# Reading the interface between a minibinder and an archaeal VOC family protein

The target was a VOC family protein from Archaea.

Target sequence: MPPGFTAVTPYLTVDDPDELLDFAKAAFDAEEVKDQRALGPDGKLMHTAFRVEGCIIETGRASSSWKALPAAIHLYVRDADAAYGRALKAGGASLHEVRDMEYGERSGAVRDSCGNHWYIATYTGLPAKNR

Starting minibinder: NPDALLEDNIHVLAAMQRELKELTGLTFNEFTKKFYKFAQEHEDSGFSAEEILQKFAEEVAEEALQ

Structure prediction before any mutation:
């Protein structure tokens, strides 16, 4: 397995990888894996990868053979309120506001300009019962 | 068509570059530019996309060993 990749590595096919990269940087402090960057002959971004919370996500420009395929990513972060707020500021559209869920997380959801859904969560665990 | 070859196979080229990166020392941007030039040179060859990809991998590996 290539260094830094995981057995399950998301590959997000989008119409504009630049927009996705910019969104991920602003919303989640993503860091581009620059040696995975490739431009087409017209200078447009064809492919790159970025790291979010220690995991690599790849993205490639949609083509006639590989159409844009909106995905859903459940992203665990240290502070879901902060990440959700940054995602909105970065141009994401709210799917639902951050709230405490009965299943042990504080989470909200946004849709990016490429159509992907980001379920942004801080894991809180279920409250302990009597000990 | 070199443009279509690049577009339709960018994910294959990414995997190929990662496999050959230690040998070639190429970034993916350099790797794709070399591929695009190779595809242009073979535009009228009659080779399939798979054959062009295979021949490219062989050529870039041979160059790196020199």
């Amino acid at each position: 397995m290539p260094p830094g990749f995981t057995a399950v590595t998301p590959y997000l096919t989008v119409d504009d990888p630049d927009e996705l990269l910019d969104f991920a940087k602003a919303a989640f402090d993503a860091e581009e894996v620059k040696d995975q960057r490739a431009l087409g002959p017209d200078g447009k971004l064809m492919h790159t990868a970025f790291r979010v919370e220690g995991c690599i996500i790849e993205t490639g420009r949609a083509s006639s053979s590989w159409k844009a395929l909106p995905a859903a990513i459940h992203l665990y972060v240290r502070d879901a309120d902060a990440a959700y707020g940054r995602a909105l500021k970065a141009g994401g559209a709210s799917l639902h506001e951050v709230r405490d869920m009965e299943y042990g997380e504080r989470s909200g959801a946004v849709r990016d300009s490429c159509g992907n859904h980001w379920y942004i969560a801080t894991y809180t665990g279920l409250p302990a019962k009597n000990r | 068509n070199p443009d279509a070859l690049l577009e339709d196979n960018i994910h294959v080229l990414a995997a190929m570059q990662r496999e050959l990166k230690e040998l070639t020392g190429l970034t993916f941007n350099e790797f794709t530019k070399k591929f695009y030039k190779f595809a242009q040179e073979h535009e009228d060859s009659g080779f399939s996309a798979e054959e062009i990809l295979q021949k490219f991998a062989e050529e870039v590996a041979e160059e790196a060993l020199q």

All structures and outcomes here were predicted computationally, and none was tested by experiment.

## The surface around target Q36

Step 1 made the substitution R18->I in the binder's first helix, which was predicted to destabilize the complex. In the starting design, R18 lay against target P2, F5 and Q36, hydrogen-bonded to Q36 and formed a salt bridge with target E58. Isoleucine offers hydrocarbon surface but neither a charge nor a side-chain donor, so the loss of those polar interactions was a likely cause. The variant could not be placed reliably on the target, and the starting design remained the current lead.

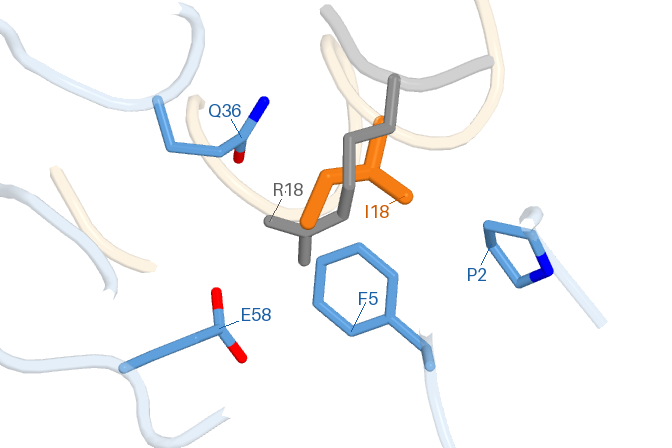
Binder R18->I is shown with the old side chain in gray, the new one in orange, and target P2, F5, Q36 and E58 in blue. Dashes in these pictures mark polar contacts in a single prediction; only those that persist from model to model count as bonds in the text.

In step 2, N29->L in the second helix was also predicted to destabilize the complex. Binder N29 had made a main-chain hydrogen bond with target R37, rested on A38 and hydrogen-bonded to the backbone of L39. Leucine is similar in size but lacks the amide, which may have helped fasten this target loop. The variant's position was too uncertain to confirm that.

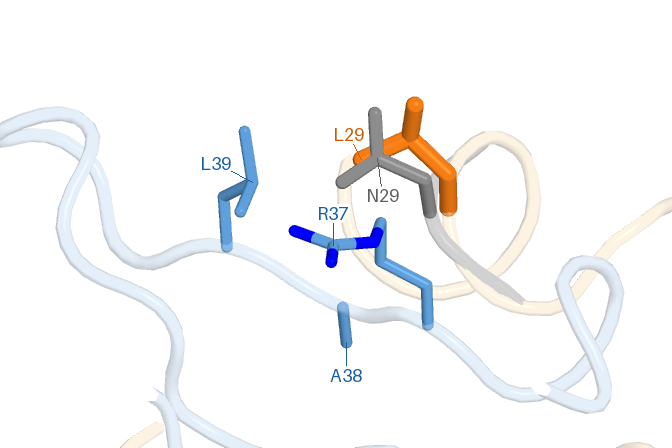
Binder N29->L is shown beside target R37, A38 and L39.

Step 3 tried Q17->L in the first helix, and the predicted destabilization was large. The binder's glutamine had hydrogen-bonded to target Q36, something a leucine side chain cannot do. No dependable arrangement of the two chains emerged, but the result suggested that this site needed a polar partner.

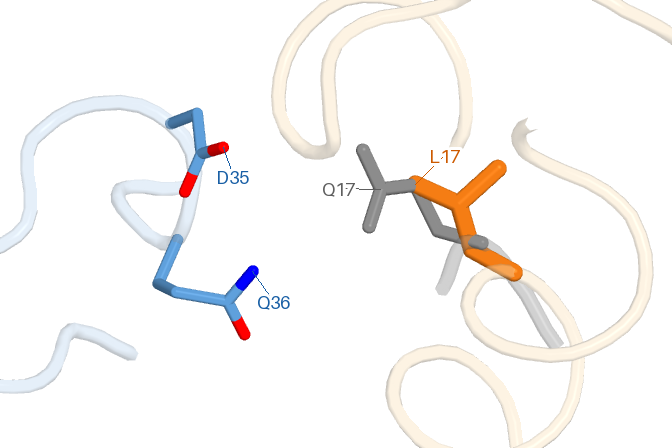
Binder Q17->L appears with target D35 and Q36.

With K21->Y, farther along the same helix, step 4 gave a complex predicted to be less stable. Binder K21 had formed a salt bridge with target D35, whereas the tyrosine found no consistent partner. A neutral, rigid ring was presumably a poor replacement for a flexible cation beside that carboxylate.

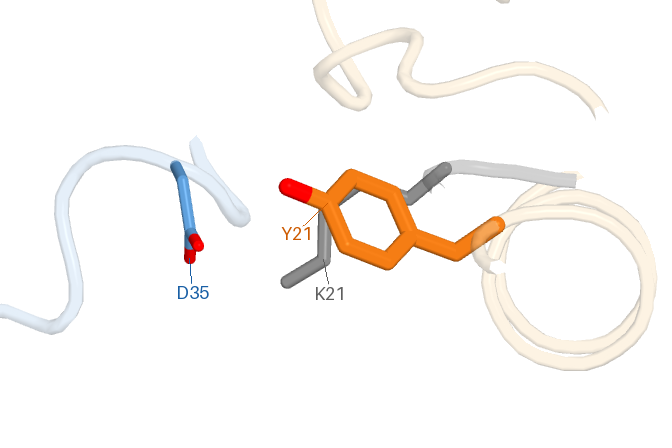
Binder K21->Y is drawn next to target D35.

## The faces of the two binder helices

Step 5 combined E7->D and R18->N, both in the first helix, and was predicted to destabilize the complex severely. Binder E7 had leaned on target M46, while R18 had reached target E58. Both replacements shortened the side chain, and asparagine also removed the positive charge. With two changes and no trustworthy placement, the damage could not be apportioned.

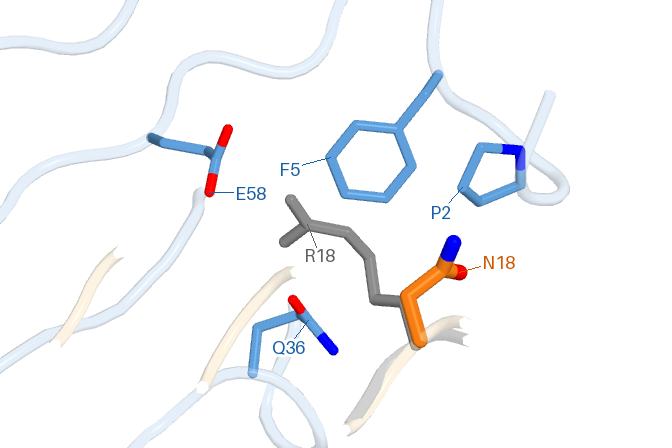
Binder R18->N is shown near target P2, F5, Q36 and E58, with the variant superimposed on the earlier design's pose.

A large destabilization was likewise predicted for step 6, which paired E7->I with F28->W. Binder F28, early in the second helix, had nestled among target Q36, R37, A38 and H47 while its backbone hydrogen-bonded to that of D35. The larger indole may not have fitted there. However, the binder's position became uncertain, and the isoleucine replacing E7 beside target M46 could also have contributed.

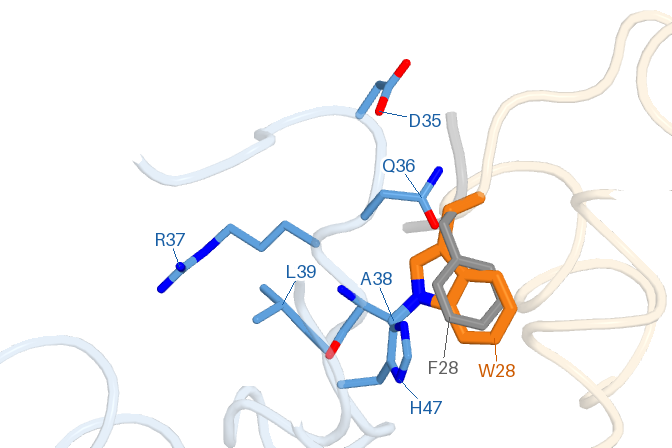
Binder F28->W is shown among target D35, Q36, R37, A38, L39 and H47.

Step 7 introduced R18->P and was predicted to destabilize the complex. Proline cannot reproduce the arginine's bonds to target Q36 and E58, and within a helix it also removes a backbone hydrogen-bond donor. Either effect could have mattered, since the variant had no well-defined bound geometry to inspect.

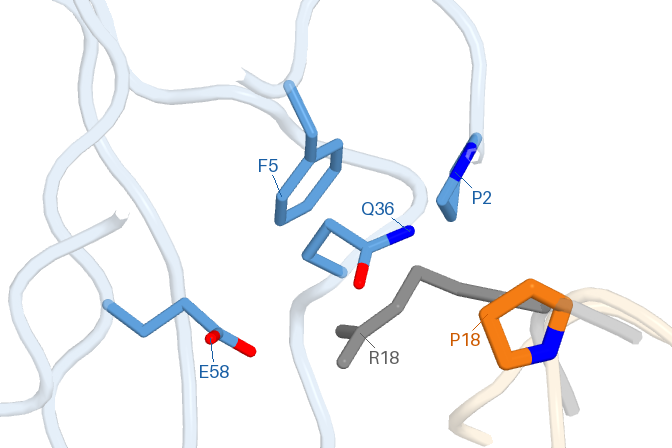
Binder R18->P appears with target P2, F5, Q36 and E58.

In step 8, H11->W and N29->Q together left the predicted stability essentially unchanged. In the first helix, the tryptophan lay against target Y11 and W66, as the histidine had. The glutamine preserved the hydrogen bonds to the target backbone at R37 and L39 and the contact with A38, and it added some packing against L39. Keeping a ring at one site and an amide at the other apparently sufficed, but brought no net gain, so the starting design was still the current lead.

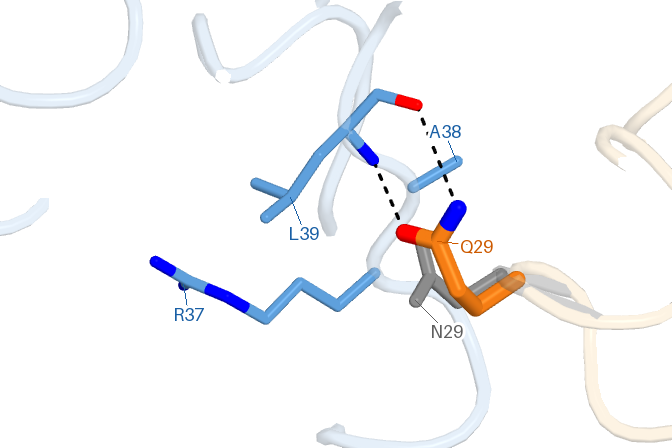
Binder N29->Q is drawn alongside target R37, A38 and L39.

## The target's serine loop and M46

Step 9 made D8->E near the start of the first helix, a substitution predicted to stabilize the complex. Binder D8 already hydrogen-bonded to target S63 and S65, packed against S65 and had a hydrogen bond involving backbone with W66. Glutamate kept all of this and added hydrogen bonds to target S64 and to the backbone of S64 and S65. The extra methylene probably let the same carboxylate reach farther into the loop, where hydroxyls and backbone NH groups suit an anion. This variant became the current lead.

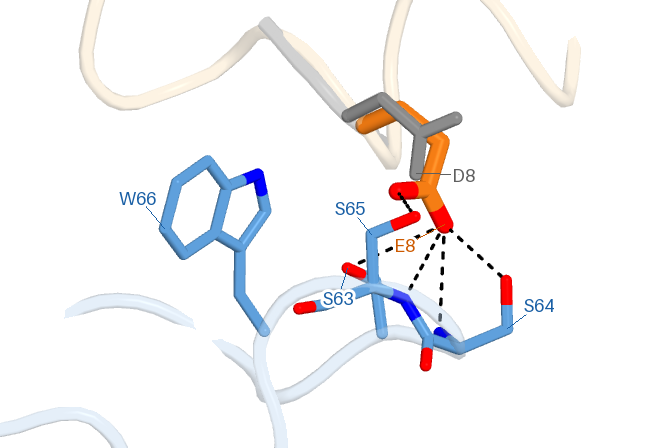
Binder D8->E is shown with target S63, S64, S65 and W66.

Next door, E7->A in step 10 was predicted to stabilize the complex further. The binder's glutamate had rested against target M46, whereas alanine only grazed M46 and S63, so the contacts did not explain the gain. Alanine favors helices, and removing a charge next to binder E8 might have helped, but both ideas remained conjecture. A7 joined E8 in the current lead.

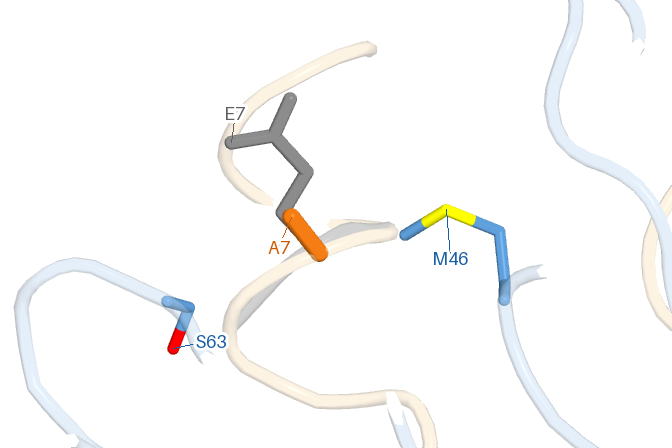
Binder E7->A appears near target M46 and S63.

## From target D35 to P41, and the patch around E58

Step 11 brought together T27->N, in the binder's connecting loop, and Y36->Q, in its second helix, with no appreciable change in predicted stability. Asparagine touched target D35 as threonine had, and glutamine took over the tyrosine's contact with target P41. Elsewhere, binder D3 came against target P41 and binder Q17 gained a hydrogen bond to target D35. The additional contacts did not add up to an advantage, and the pair was not kept.

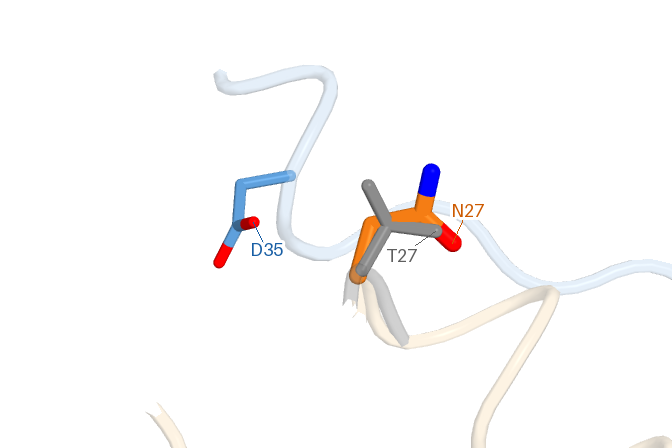
Binder T27->N is drawn beside target D35.

Step 12 repeated R18->I, now alongside A7 and E8, and again it was predicted to destabilize the complex. This time the contacts could be read. Isoleucine still lay against target P2, F5 and Q36, but the hydrogen bond to Q36 and the salt bridge to E58 were gone. Packing alone therefore seemed insufficient at this position.

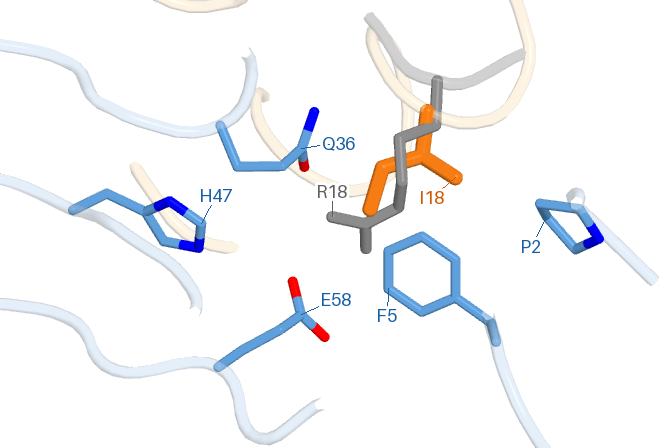
Binder R18->I is shown among target P2, F5, Q36, H47 and E58.

For H11->R with Q17->P, in step 13, the prediction was a strongly destabilized complex. The first substitution replaced the ring beside target Y11 and W66 with a long cation. The second removed the amide that bonded to target Q36 and put proline inside a helix. Either might have been costly, and the binder could not be located well enough to distinguish them.

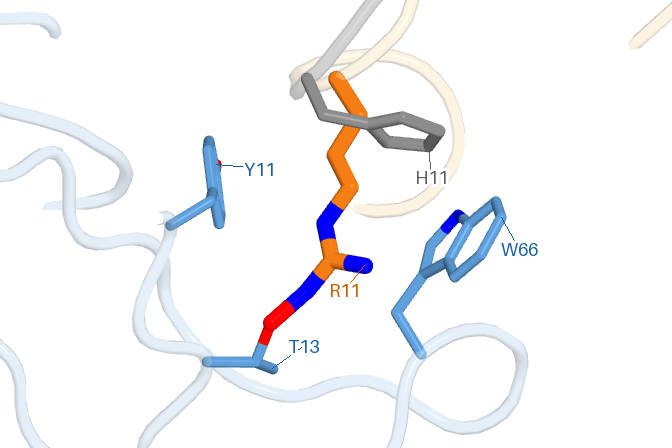
Binder H11->R appears with target Y11, T13 and W66.

Step 14 reversed a charge with R18->E and was predicted to destabilize the complex sharply. No reliable bound structure resulted, but in the old geometry the new carboxylate would have faced target E58. Turning an attraction into a repulsion would explain why glutamate cost more than neutral isoleucine had on the same current lead.

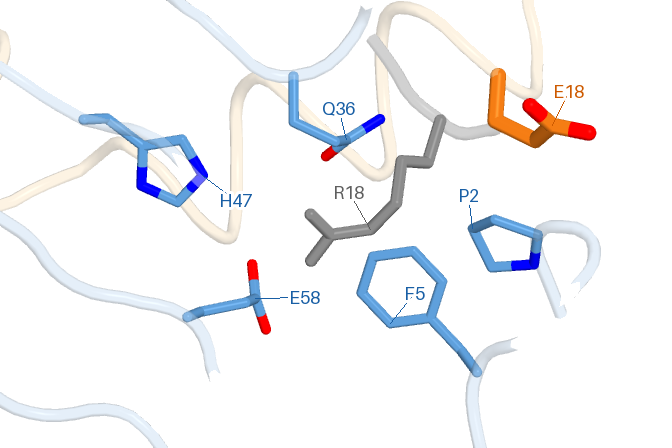
Binder R18->E is drawn with target P2, F5, Q36, H47 and E58.

In step 15, the combination of K21->R and T27->N was predicted to stabilize the complex. Arginine retained the salt bridge to target D35 and also packed against that residue, while binder N27 kept the contact with D35 that threonine had made. Binder Q17 again gained a hydrogen bond to the same aspartate.

A broad guanidinium group is a good partner for a carboxylate, and both N27 and the extra Q17 bond had appeared in step 11 without net benefit. That hinted at a role for the arginine, although neither substitution was tested alone. Both were carried into the current lead.

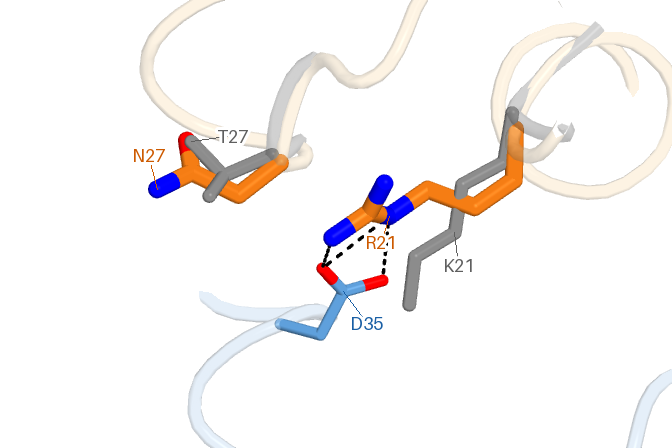
Binder K21->R and T27->N are shown around target D35.

## The aromatic contacts

Step 16 tested H11->M, which lowered the predicted stability of the complex. Methionine stayed against target Y11 but no longer packed with W66. About a helical turn away, binder E8 lost its hydrogen bonds to target S63 and to the backbone of S64 and S65, and a new contact between binder L6 and target M46 did not compensate. Since histidine and tryptophan had each engaged both target aromatics, a ring at position 11 may have helped seat the helix against the serine loop.

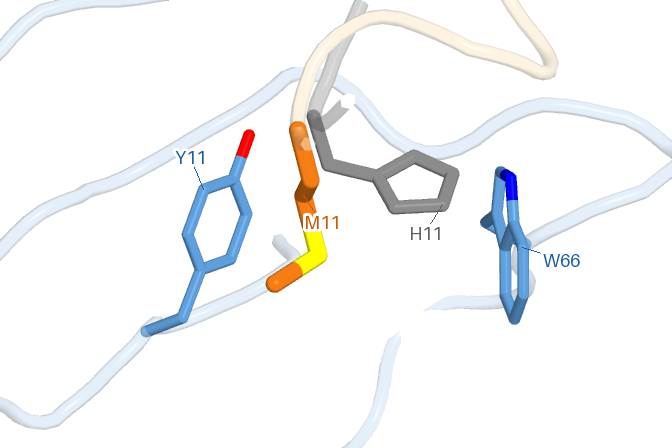
Binder H11->M appears beside target Y11 and W66.

F28->Y, in step 17, was predicted to destabilize the complex greatly. The binder's tyrosine kept the main-chain hydrogen bond with target D35 and the packing against Q36, A38 and H47, losing only the contact with R37. That small difference hardly accounted for so large an effect. One possibility was that the snug site could not accommodate or satisfy an added hydroxyl, which would also fit the poor showing of the tryptophan-containing variant in step 6.

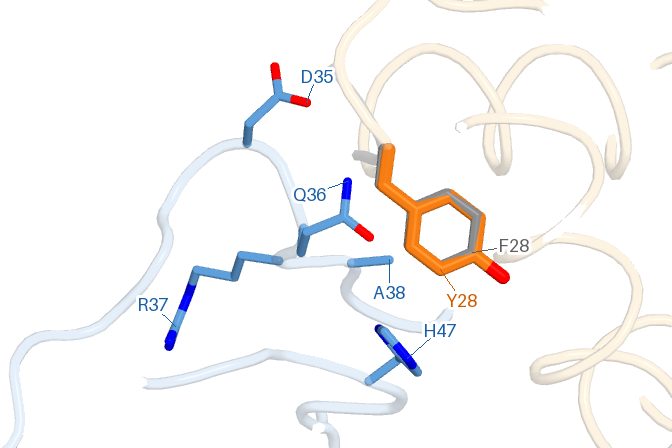
Binder F28->Y is shown among target D35, Q36, R37, A38 and H47.

## Polar contacts along the first helix

Step 18 paired the reversion E8->D with Q17->R, and a large destabilization was predicted. Aspartate gave up the bonds to target S64 and to the backbone of S64 and S65. Binder R17 formed a salt bridge with target D35 and bonded to its backbone, but the hydrogen bond to target Q36 disappeared, and binder R21 stopped packing against D35. Step 9 suggested that the reversion accounted for some of the loss. Neighboring arginines competing for one aspartate may have added to it.

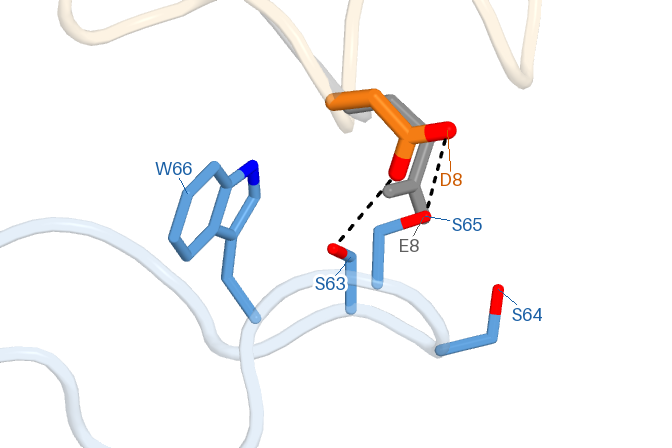
Binder E8->D is drawn with target S63, S64, S65 and W66.

Step 19 made R18->Q, which was predicted to destabilize the complex. Glutamine preserved the packing against target P2, F5 and Q36 and the hydrogen bond to Q36, and it even hydrogen-bonded to E58. The salt bridge was lost, however, as was the contact between binder F28 and target R37. A neutral donor apparently could not stand in for the positive charge, and the current lead was retained.

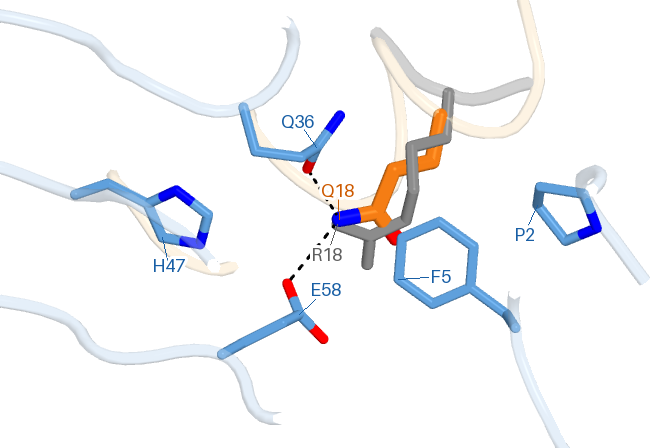
Binder R18->Q appears with target P2, F5, Q36, H47 and E58.

## The interface as a whole

The best design was the one from step 15, carrying E7->A, D8->E, K21->R and T27->N. Its complex was predicted to be far more stable than that of the starting design, and its interface was modelled with confidence.

Final minibinder: NPDALLAENIHVLAAMQRELRELTGLNFNEFTKKFYKFAQEHEDSGFSAEEILQKFAEEVAEEALQ

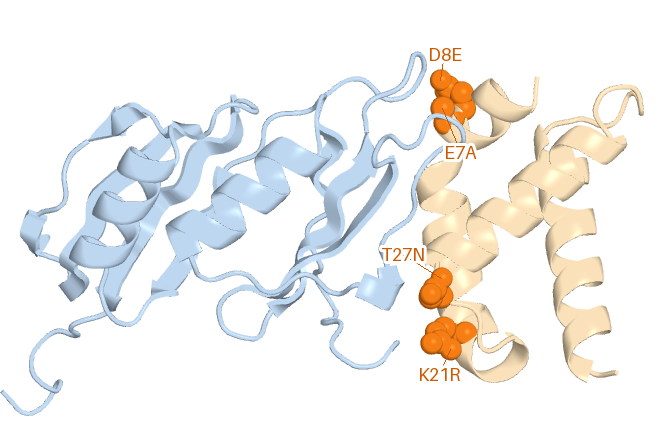
The whole final complex is shown with the target in pale blue, the binder in pale orange, and the side chains that differ from the start as orange spheres.

On the binder's first helix, the predictions favored polar side chains with the reach and charge to match their partners. Glutamate at position 8 engaged the target's S63 to W66 loop more fully than aspartate. Arginine at 18 combined packing against target P2, F5 and Q36 with a salt bridge to E58, and no replacement tried matched it. Around target D35 and Q36, the preferred arrangement was glutamine at 17 and a cation at 21, best as arginine accompanied by asparagine at 27.

For packing, the predictions favored phenylalanine at binder position 28 and a ring at 11 able to meet both target Y11 and W66. An amide at 29 suited the target backbone near L39, and alanine did better than glutamate at 7. Binder I10, A14, T32 and Y36 completed the surface over target M46, H47, A38 and P41, though their individual importance was not tested.

The changes to avoid, on these predictions, were removing or reversing the charge at binder position 18, replacing the cation at 21 with tyrosine, exchanging the amides at 17 or 29 for leucine, trading the ring at 11 for methionine, and adding even a hydroxyl to F28. Variants with proline in the middle of the first helix were also disfavored.